Reading the interface of a minibinder against acidic phospholipase A2

The binder covers a broad surface on the acidic phospholipase A2 of Notechis scutatus scutatus. The target's first helix lies in the middle. On one side is a loop bearing a phenylalanine and several basic residues, and on the other are two tryptophans, a methionine and a glutamate.

Target sequence: NVAQFDNMIECANYGSRPSWHYMEYGCYCGKEGSGTPVDELDRCCKAHDDCYTEAEKRRCHPKFSAYSWKCGSDGPTCDPETGCKRTVCDCDATAAKCFAKAPFNQANWNIDTETHCQ

Starting binder, a helical protein of 92 residues: GELEEEKALIRAMIELPRGEKRALAMFLIRMNKEELSIFFDVLLEMDPKMFREILEIAKGFEQEKIEMGYDKLAAKHRQVIDVAREVEREAQ

The two are predicted to dock like this:
Amino acid sequence: NVAQFDNMIECANYGSRPSWHYMEYGCYCGKEGSGTPVDELDRCCKAHDDCYTEAEKRRCHPKFSAYSWKCGSDGPTCDPETGCKRTVCDCDATAAKCFAKAPFNQANWNIDTETHCQ
Amino acid sequence: GELEEEKALIRAMIELPRGEKRALAMFLIRMNKEELSIFFDVLLEMDPKMFREILEIAKGFEQEKIEMGYDKLAAKHRQVIDVAREVEREAQ
Repeated sequence: NVAQFDNMIECANYGSRPSWHYMEYGCYCGKEGSGTPVDELDRCCKAHDDCYTEAEKRRCHPKFSAYSWKCGSDGPTCDPETGCKRTVCDCDATAAKCFAKAPFNQANWNIDTETHCQ
Repeated sequence: GELEEEKALIRAMIELPRGEKRALAMFLIRMNKEELSIFFDVLLEMDPKMFREILEIAKGFEQEKIEMGYDKLAAKHRQVIDVAREVEREAQ
């Protein structure tokens, strides 16, 4: 669920950046988006949005469904589960790791989406 | 149906330990207006005290983001607050 995703984000970056920094970033981070992603971090966010869309087609509820995961020394790890729980956990873990590797460009935070996301 | 499935999942989410309530209040801004309405309907029915706690935490987050100059994030927290108030009003 979205609470677990926020915790995963901070797990993957070892607490170096709070999860709310990844909200209102680019065209896709923290929002339903449109247009061409503006950078690598925004591409992570678009991929996460697409992952949630696919899960929803399979009747999963990514924002509300709880899954089982652990924060390890190498970042977030999904526990052995099947179905929607594992699918959603994989969406979130992949995104959290993607966020941790991508550069955070201050200029792309809180951009004017009407101008930049067409 | 799908609505009842979503409500059941929200009930399970709400039963999380107190330490995760600030995280819950923070990430409500990841929900759209429709999802927030469902969330607060369930929360108000299940635990009116927690409803009030979440609302107060969201007000704190809005104020914090205003003070930091993050107007778009502050507006997201404002949406959370406004939906909660609408749900409370309609439950009367």

All structures and binding effects here are computed predictions, with no experiments behind them. Each variant mutates the current lead, the best binder so far, which at first is the starting design.

Variant 1 combines E2Q and K72S. Binder E2, in helix 1, grazes target R59 and H61. Binder K72, in helix 5, rests against target E24 and N110 and hydrogen bonds to the I111 backbone. Is this variant predicted to bind less or more avidly than the current lead?

Result: About equally avidly, so the lead stands. Q2 meets target H61, and S72 still touches target E24 and N110. Binder L73 gains a backbone hydrogen bond to target N110, perhaps offsetting the one lost with the lysine.

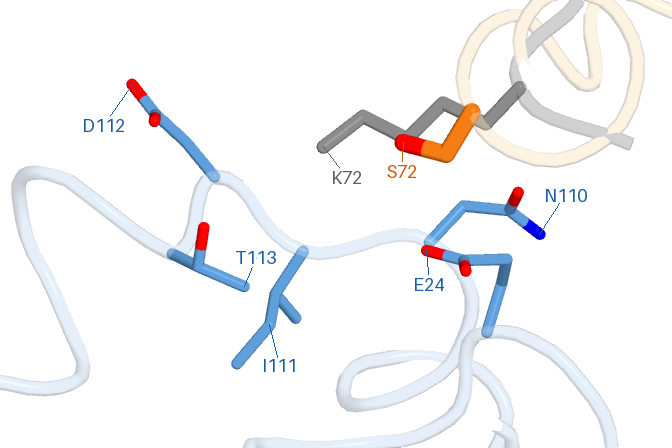
K72S is shown with target E24, N110 and I111, with the old side chain gray, the new one orange and target residues blue. Throughout, dashed lines are the polar contacts of just the one model drawn; a bond that most other predictions lack is treated as absent in the text.

Variant 2 makes K72R and L73P in helix 5. Next to K72 and its bond to target I111, binder L73 lies against target W20, M23 and E24. Would you label the predicted change in binding a gain, a loss or neutral?

Result: Loss. R72 adds hydrogen bonds to target N110 and a salt bridge to target D112, but P73 gives up target M23 while meeting W109. Proline tends to disturb helices, which may outweigh the new bonds.

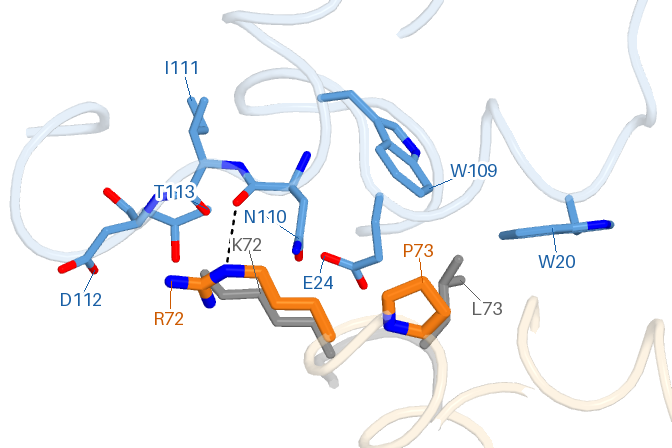
K72R and L73P are shown with target W20, E24, W109, N110 and D112.

Variant 3 carries L9K, M13H and K72T. In helix 1, L9 touches target H61, F64 and S65, and M13 touches target N1 and F64. Across the interface, K72 bonds to target I111. Is this variant expected to bind less well than the current lead?

Result: Yes, far less well. No reliable bound arrangement emerges, so there are no contacts to interpret. One possibility is that lysine and histidine suit the basic loop around target F64 poorly.

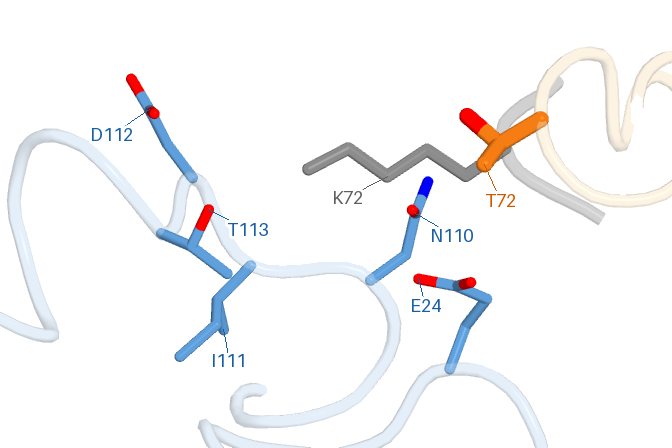
K72T is shown with target E24, N110 and I111.

Variant 4 pairs K65R with K72Y. Binder K65, in helix 4, leans on target W20, while K72 meets target E24, N110 and I111. Where does its predicted binding stand relative to the current lead?

Result: Behind the lead. Y72 hydrogen bonds to target W109 instead of I111, and R65 makes no lasting contact. Helix 1 also sheds contacts with target N1, F64 and S65, so the cost may be spread widely.

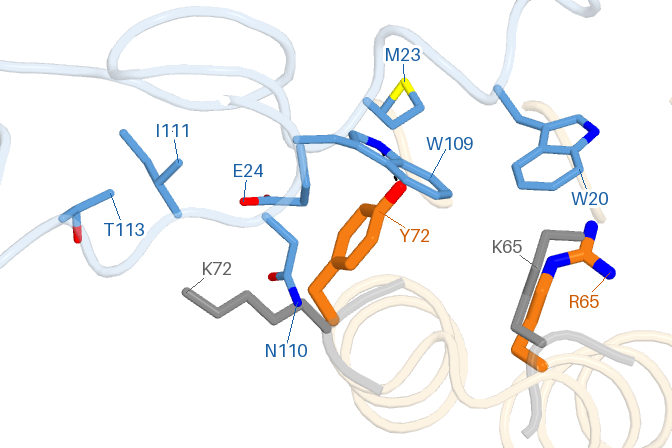
K72Y and K65R are shown with target W20, E24, W109 and N110.

Variant 5 introduces E6H and K76Y. Binder E6, in helix 1, lies against target H61 and F64, and K76, in helix 5, forms a salt bridge with target E24. Would you expect it to bind less or more avidly than the current lead?

Result: Less avidly, by prediction. H6 hydrogen bonds to target H61 and Y76 to target E24, and the binder backbone bonds to target K31. These may not repay the lost salt bridge, or binder M13 and M26 parting from target F64 and W20, respectively.

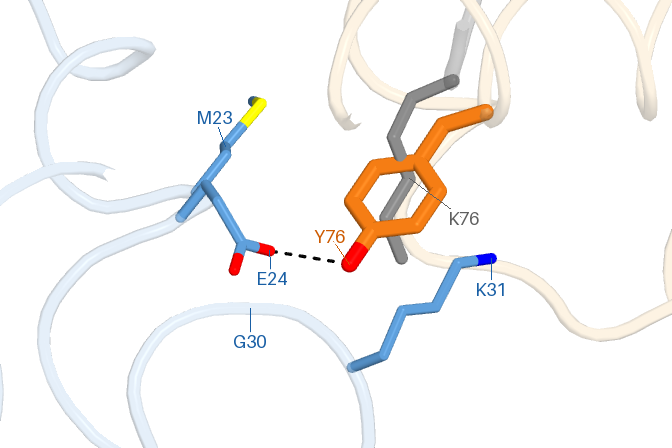
K76Y is shown with target M23, E24 and K31.

Variant 6 has E5Q and I29Y. Binder E5, in helix 1, forms a salt bridge with target R59, and I29, in helix 2, touches target M23. Is the modelled effect on binding a gain, a loss or neutral?

Result: Loss. Q5 forfeits the salt bridge. Y29 reaches target W20 as well as M23, while binder M26 loses that tryptophan, suggesting that the larger ring displaces its neighbour.

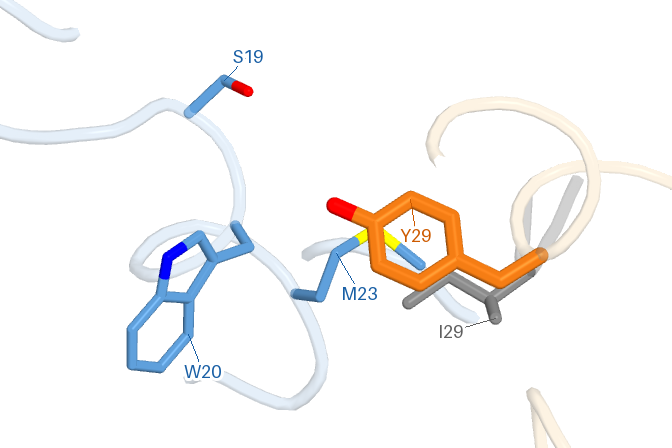
I29Y is shown with target S19, W20 and M23.

Variant 7 combines E2Y and E35W. Binder E2 only brushes target R59 and H61, while E35, in helix 3, touches target F64 and forms a salt bridge with target K63. Is it predicted to bind less well than the current lead?

Result: Yes, much less well, and the binder cannot be placed with confidence. Replacing a charge partner with a bulky indole is a plausible cause, although E35W is not tested alone.

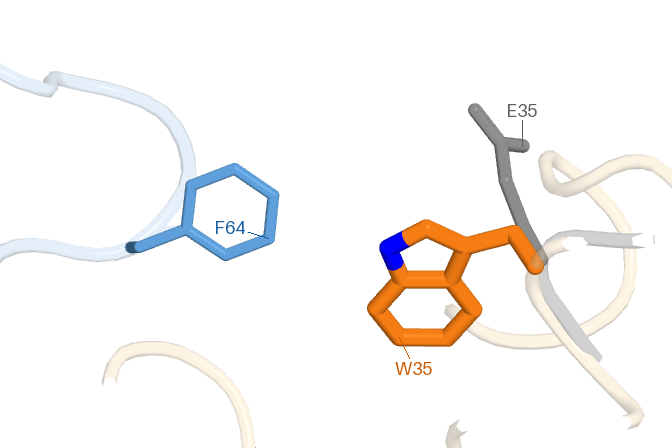
E35W is shown with target F64, with the old binder laid onto the new pose.

Variant 8 joins E6S to K76Y. In the lead, E6 contacts target H61 and F64, and K76 pairs with target E24. Where would you place its computed binding relative to the current lead?

Result: Slightly behind the lead. S6 keeps only target F64, and Y76 again trades the salt bridge for a hydrogen bond. Both variants with Y76 fall short, which casts suspicion on it, though both also change position 6.

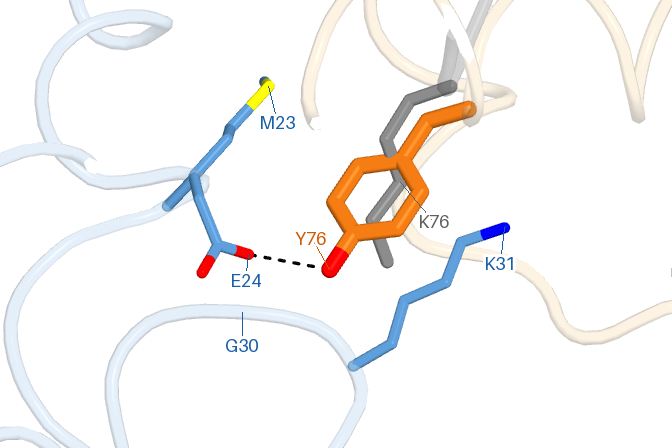
K76Y is shown with target E24, G30 and K31.

Variant 9 makes I29W and K72E. Binder I29 sits against target M23, and K72 against target E24 and N110. Is it modelled to bind less or more avidly than the current lead?

Result: Far less avidly, with no dependable model of the complex. Glutamate may be repelled by target E24 and D112, and tryptophan may be too large for position 29.

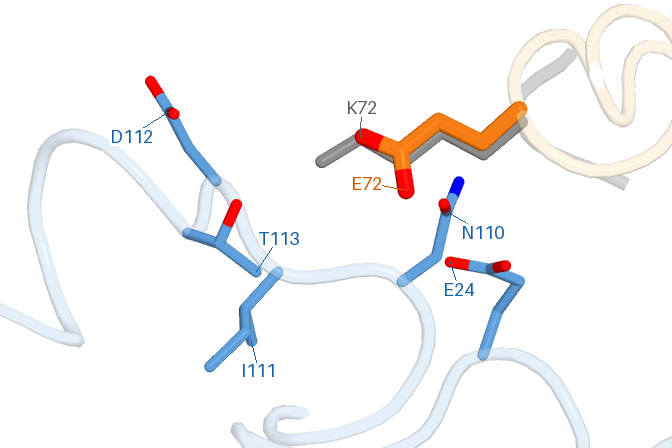
K72E is shown with target E24, N110 and D112.

Variant 10 carries L9E and F27S. Binder L9 contacts target H61, F64 and S65, while F27, in helix 2, covers target V2 and A3. Would you call the predicted change in binding a gain, a loss or neutral?

Result: A large gain, and this variant becomes the current lead. E9 stays against target F64 and hydrogen bonds to target S65, while S27 still touches target V2 and A3. An acid may suit this basic loop, and a small residue may fit more easily against the target's first helix. Their contributions cannot be separated.

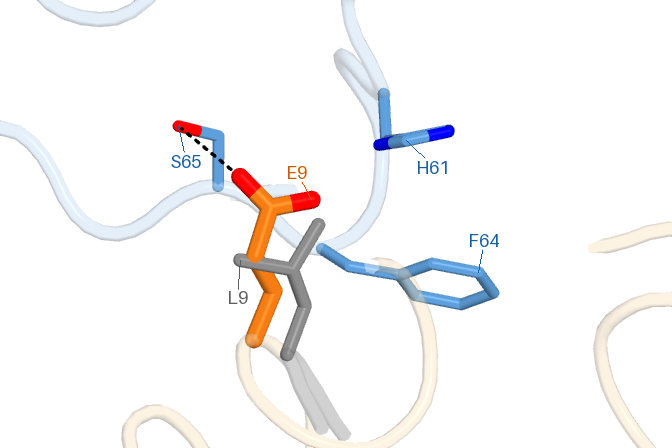
L9E is shown with target H61, F64 and S65.

Variant 11 introduces E9H and L24M. Binder E9 touches target F64 and bonds to target S65, while L24, in helix 2, skims target A3. Is it expected to bind less well than the current lead?

Result: Yes, less well. H9 contacts target H61, F64 and S65 without the hydrogen bond, and M24 remains peripheral. This suggests that glutamate is the better match at position 9, possibly through its charge.

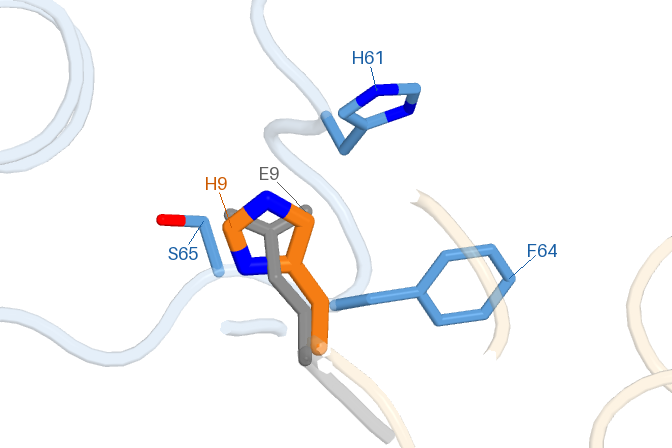
E9H is shown with target H61, F64 and S65.

Variant 12 pairs E5S with I29L. In this lead, E5 only grazes target H61, and I29 touches target M23. Where does it stand against the current lead in predicted binding?

Result: Level with the lead, which is kept. S5 stays marginal, L29 retains target M23, and binder E20 gains a hydrogen bond to target N7. An aliphatic residue of the same size seems acceptable at position 29.

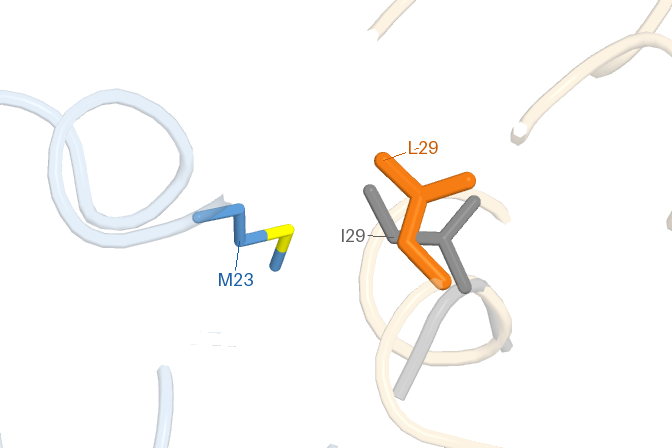
I29L is shown with target M23.

Variant 13 has M31L and K65M. Binder M31, in the loop after helix 2, touches target F64, and K65 rests on target W20. Is it predicted to bind less or more avidly than the current lead?

Result: About equally avidly, so neither mutation is kept. L31 adds target V2 and K63, while binder E9 loses its hydrogen bond. M65 retains target W20, suggesting that this contact depends more on a flexible nonpolar chain than on charge.

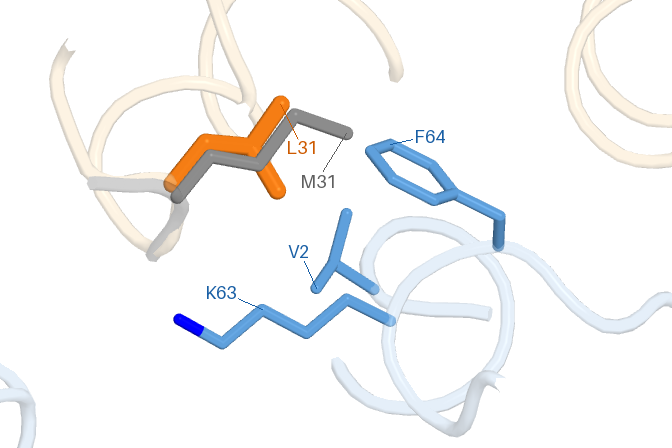
M31L is shown with target V2, K63 and F64.

Variant 14 combines E6I, A23V and M31L. Binder E6 meets target H61 and F64, A23 in helix 2 scarcely reaches target D6, and M31 touches target F64. Is the computed change in binding a gain, a loss or neutral?

Result: Gain, and all three mutations enter the lead. I6 keeps the same partners, V23 meets target A3, and L31 spans target V2, K63 and F64, though binder E9 again loses its hydrogen bond. Since M31L brought no gain alongside K65M, the added nonpolar surface at position 6 or 23 may make the difference.

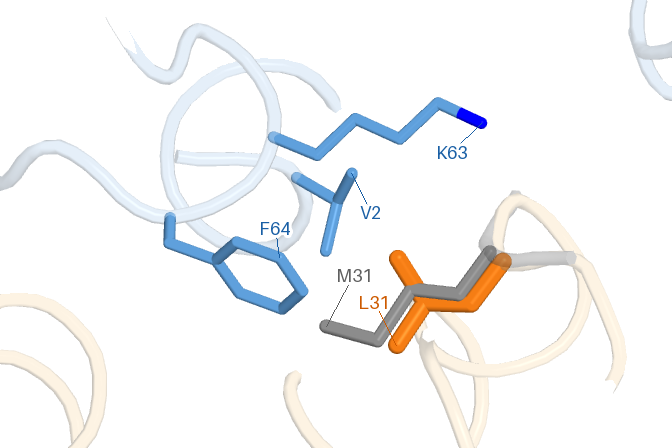
M31L is shown beside target V2, K63 and F64.

Variant 15 makes E5A and P17M in helix 1. In this lead, E5 forms a salt bridge with target R59, and P17 has no persistent target contact. Is it predicted to bind less well than the current lead?

Result: No, it is predicted to bind better and becomes the lead. A5 gives up the salt bridge, but M17 reaches target A3, binder L16 meets target Q4, and binder E9 regains its bond to target S65. Both new residues favor helices, so a steadier helix 1 may contribute.

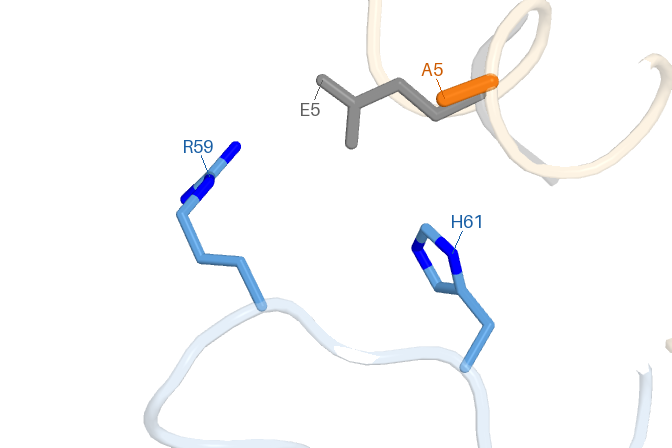
E5A is shown with target R59 and H61.

Variant 16 carries Y70K and L73I. Binder Y70, in the loop before helix 5, touches target W20 and W109, and L73 touches both of these plus target M23 and E24. Where does its modelled binding stand relative to the current lead?

Result: Level with the lead, which stays. K70 keeps target W109, and I73 keeps target W20, M23 and E24. Each tryptophan still has a partner, which may explain the tolerance.

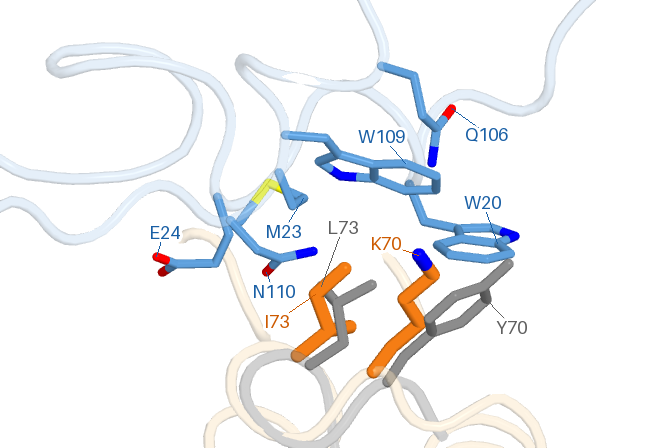
L73I and Y70K are shown with target W20, M23, E24 and W109.

Variant 17 introduces E2W and K76T. Binder E2 now forms a salt bridge with target R59 and a hydrogen bond with target H61, while K76 pairs with target E24. Would you expect it to bind less or more avidly than the current lead?

Result: About equally avidly in the prediction, leaving the lead unchanged. Both new side chains make only glancing contact, and binder Q79 gains a hydrogen bond to target K31. The contacts do not fully explain why losing the salt bridges costs so little.

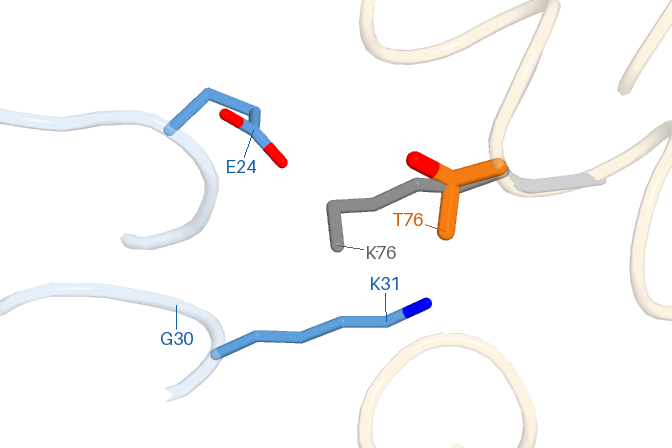
K76T is shown with target E24, G30 and K31.

The best design overall is variant 15, which carries E5A, E6I, L9E, P17M, A23V, F27S and M31L. It is predicted to bind far better than the start, with a confidently modelled interface.

Final sequence: GELEAIKAEIRAMIELMRGEKRVLAMSLIRLNKEELSIFFDVLLEMDPKMFREILEIAKGFEQEKIEMGYDKLAAKHRQVIDVAREVEREAQ

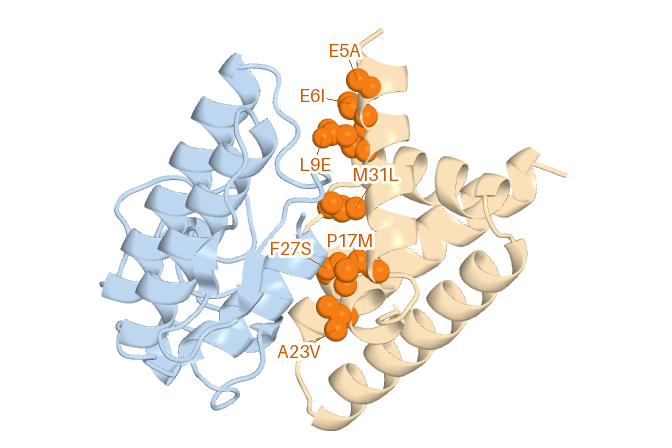
The whole final complex is shown with the target pale blue, the binder pale orange and side chains that differ from the start as orange spheres.

The predictions favor a binder that surrounds target F64 with nonpolar side chains, here I6, I10, M13 and L31, and offers the same basic loop acids at binder positions 9 and 35. Against target V2 and A3, they favor a small residue at binder position 27, with nonpolar M17 and V23 nearby. Binder R30, never varied, forms a central salt bridge with target D6. Around target W20, M23 and W109, the favored design uses binder M26, medium aliphatic residues at 29 and 73, and side chains with long nonpolar portions at 65 and 70. Binder K72 and K76 face target E24, although serine at 72 and threonine at 76 appear tolerable.

Because mutations always come in groups, the warnings are inferences. The predictions disfavor variants with lysine or histidine at binder position 9, aromatic rings at 29 or 35, glutamate or tyrosine at 72, proline at 73, or tyrosine at 76. Extra hydrogen bonds and salt bridges alone are a poor guide to predicted binding on this surface.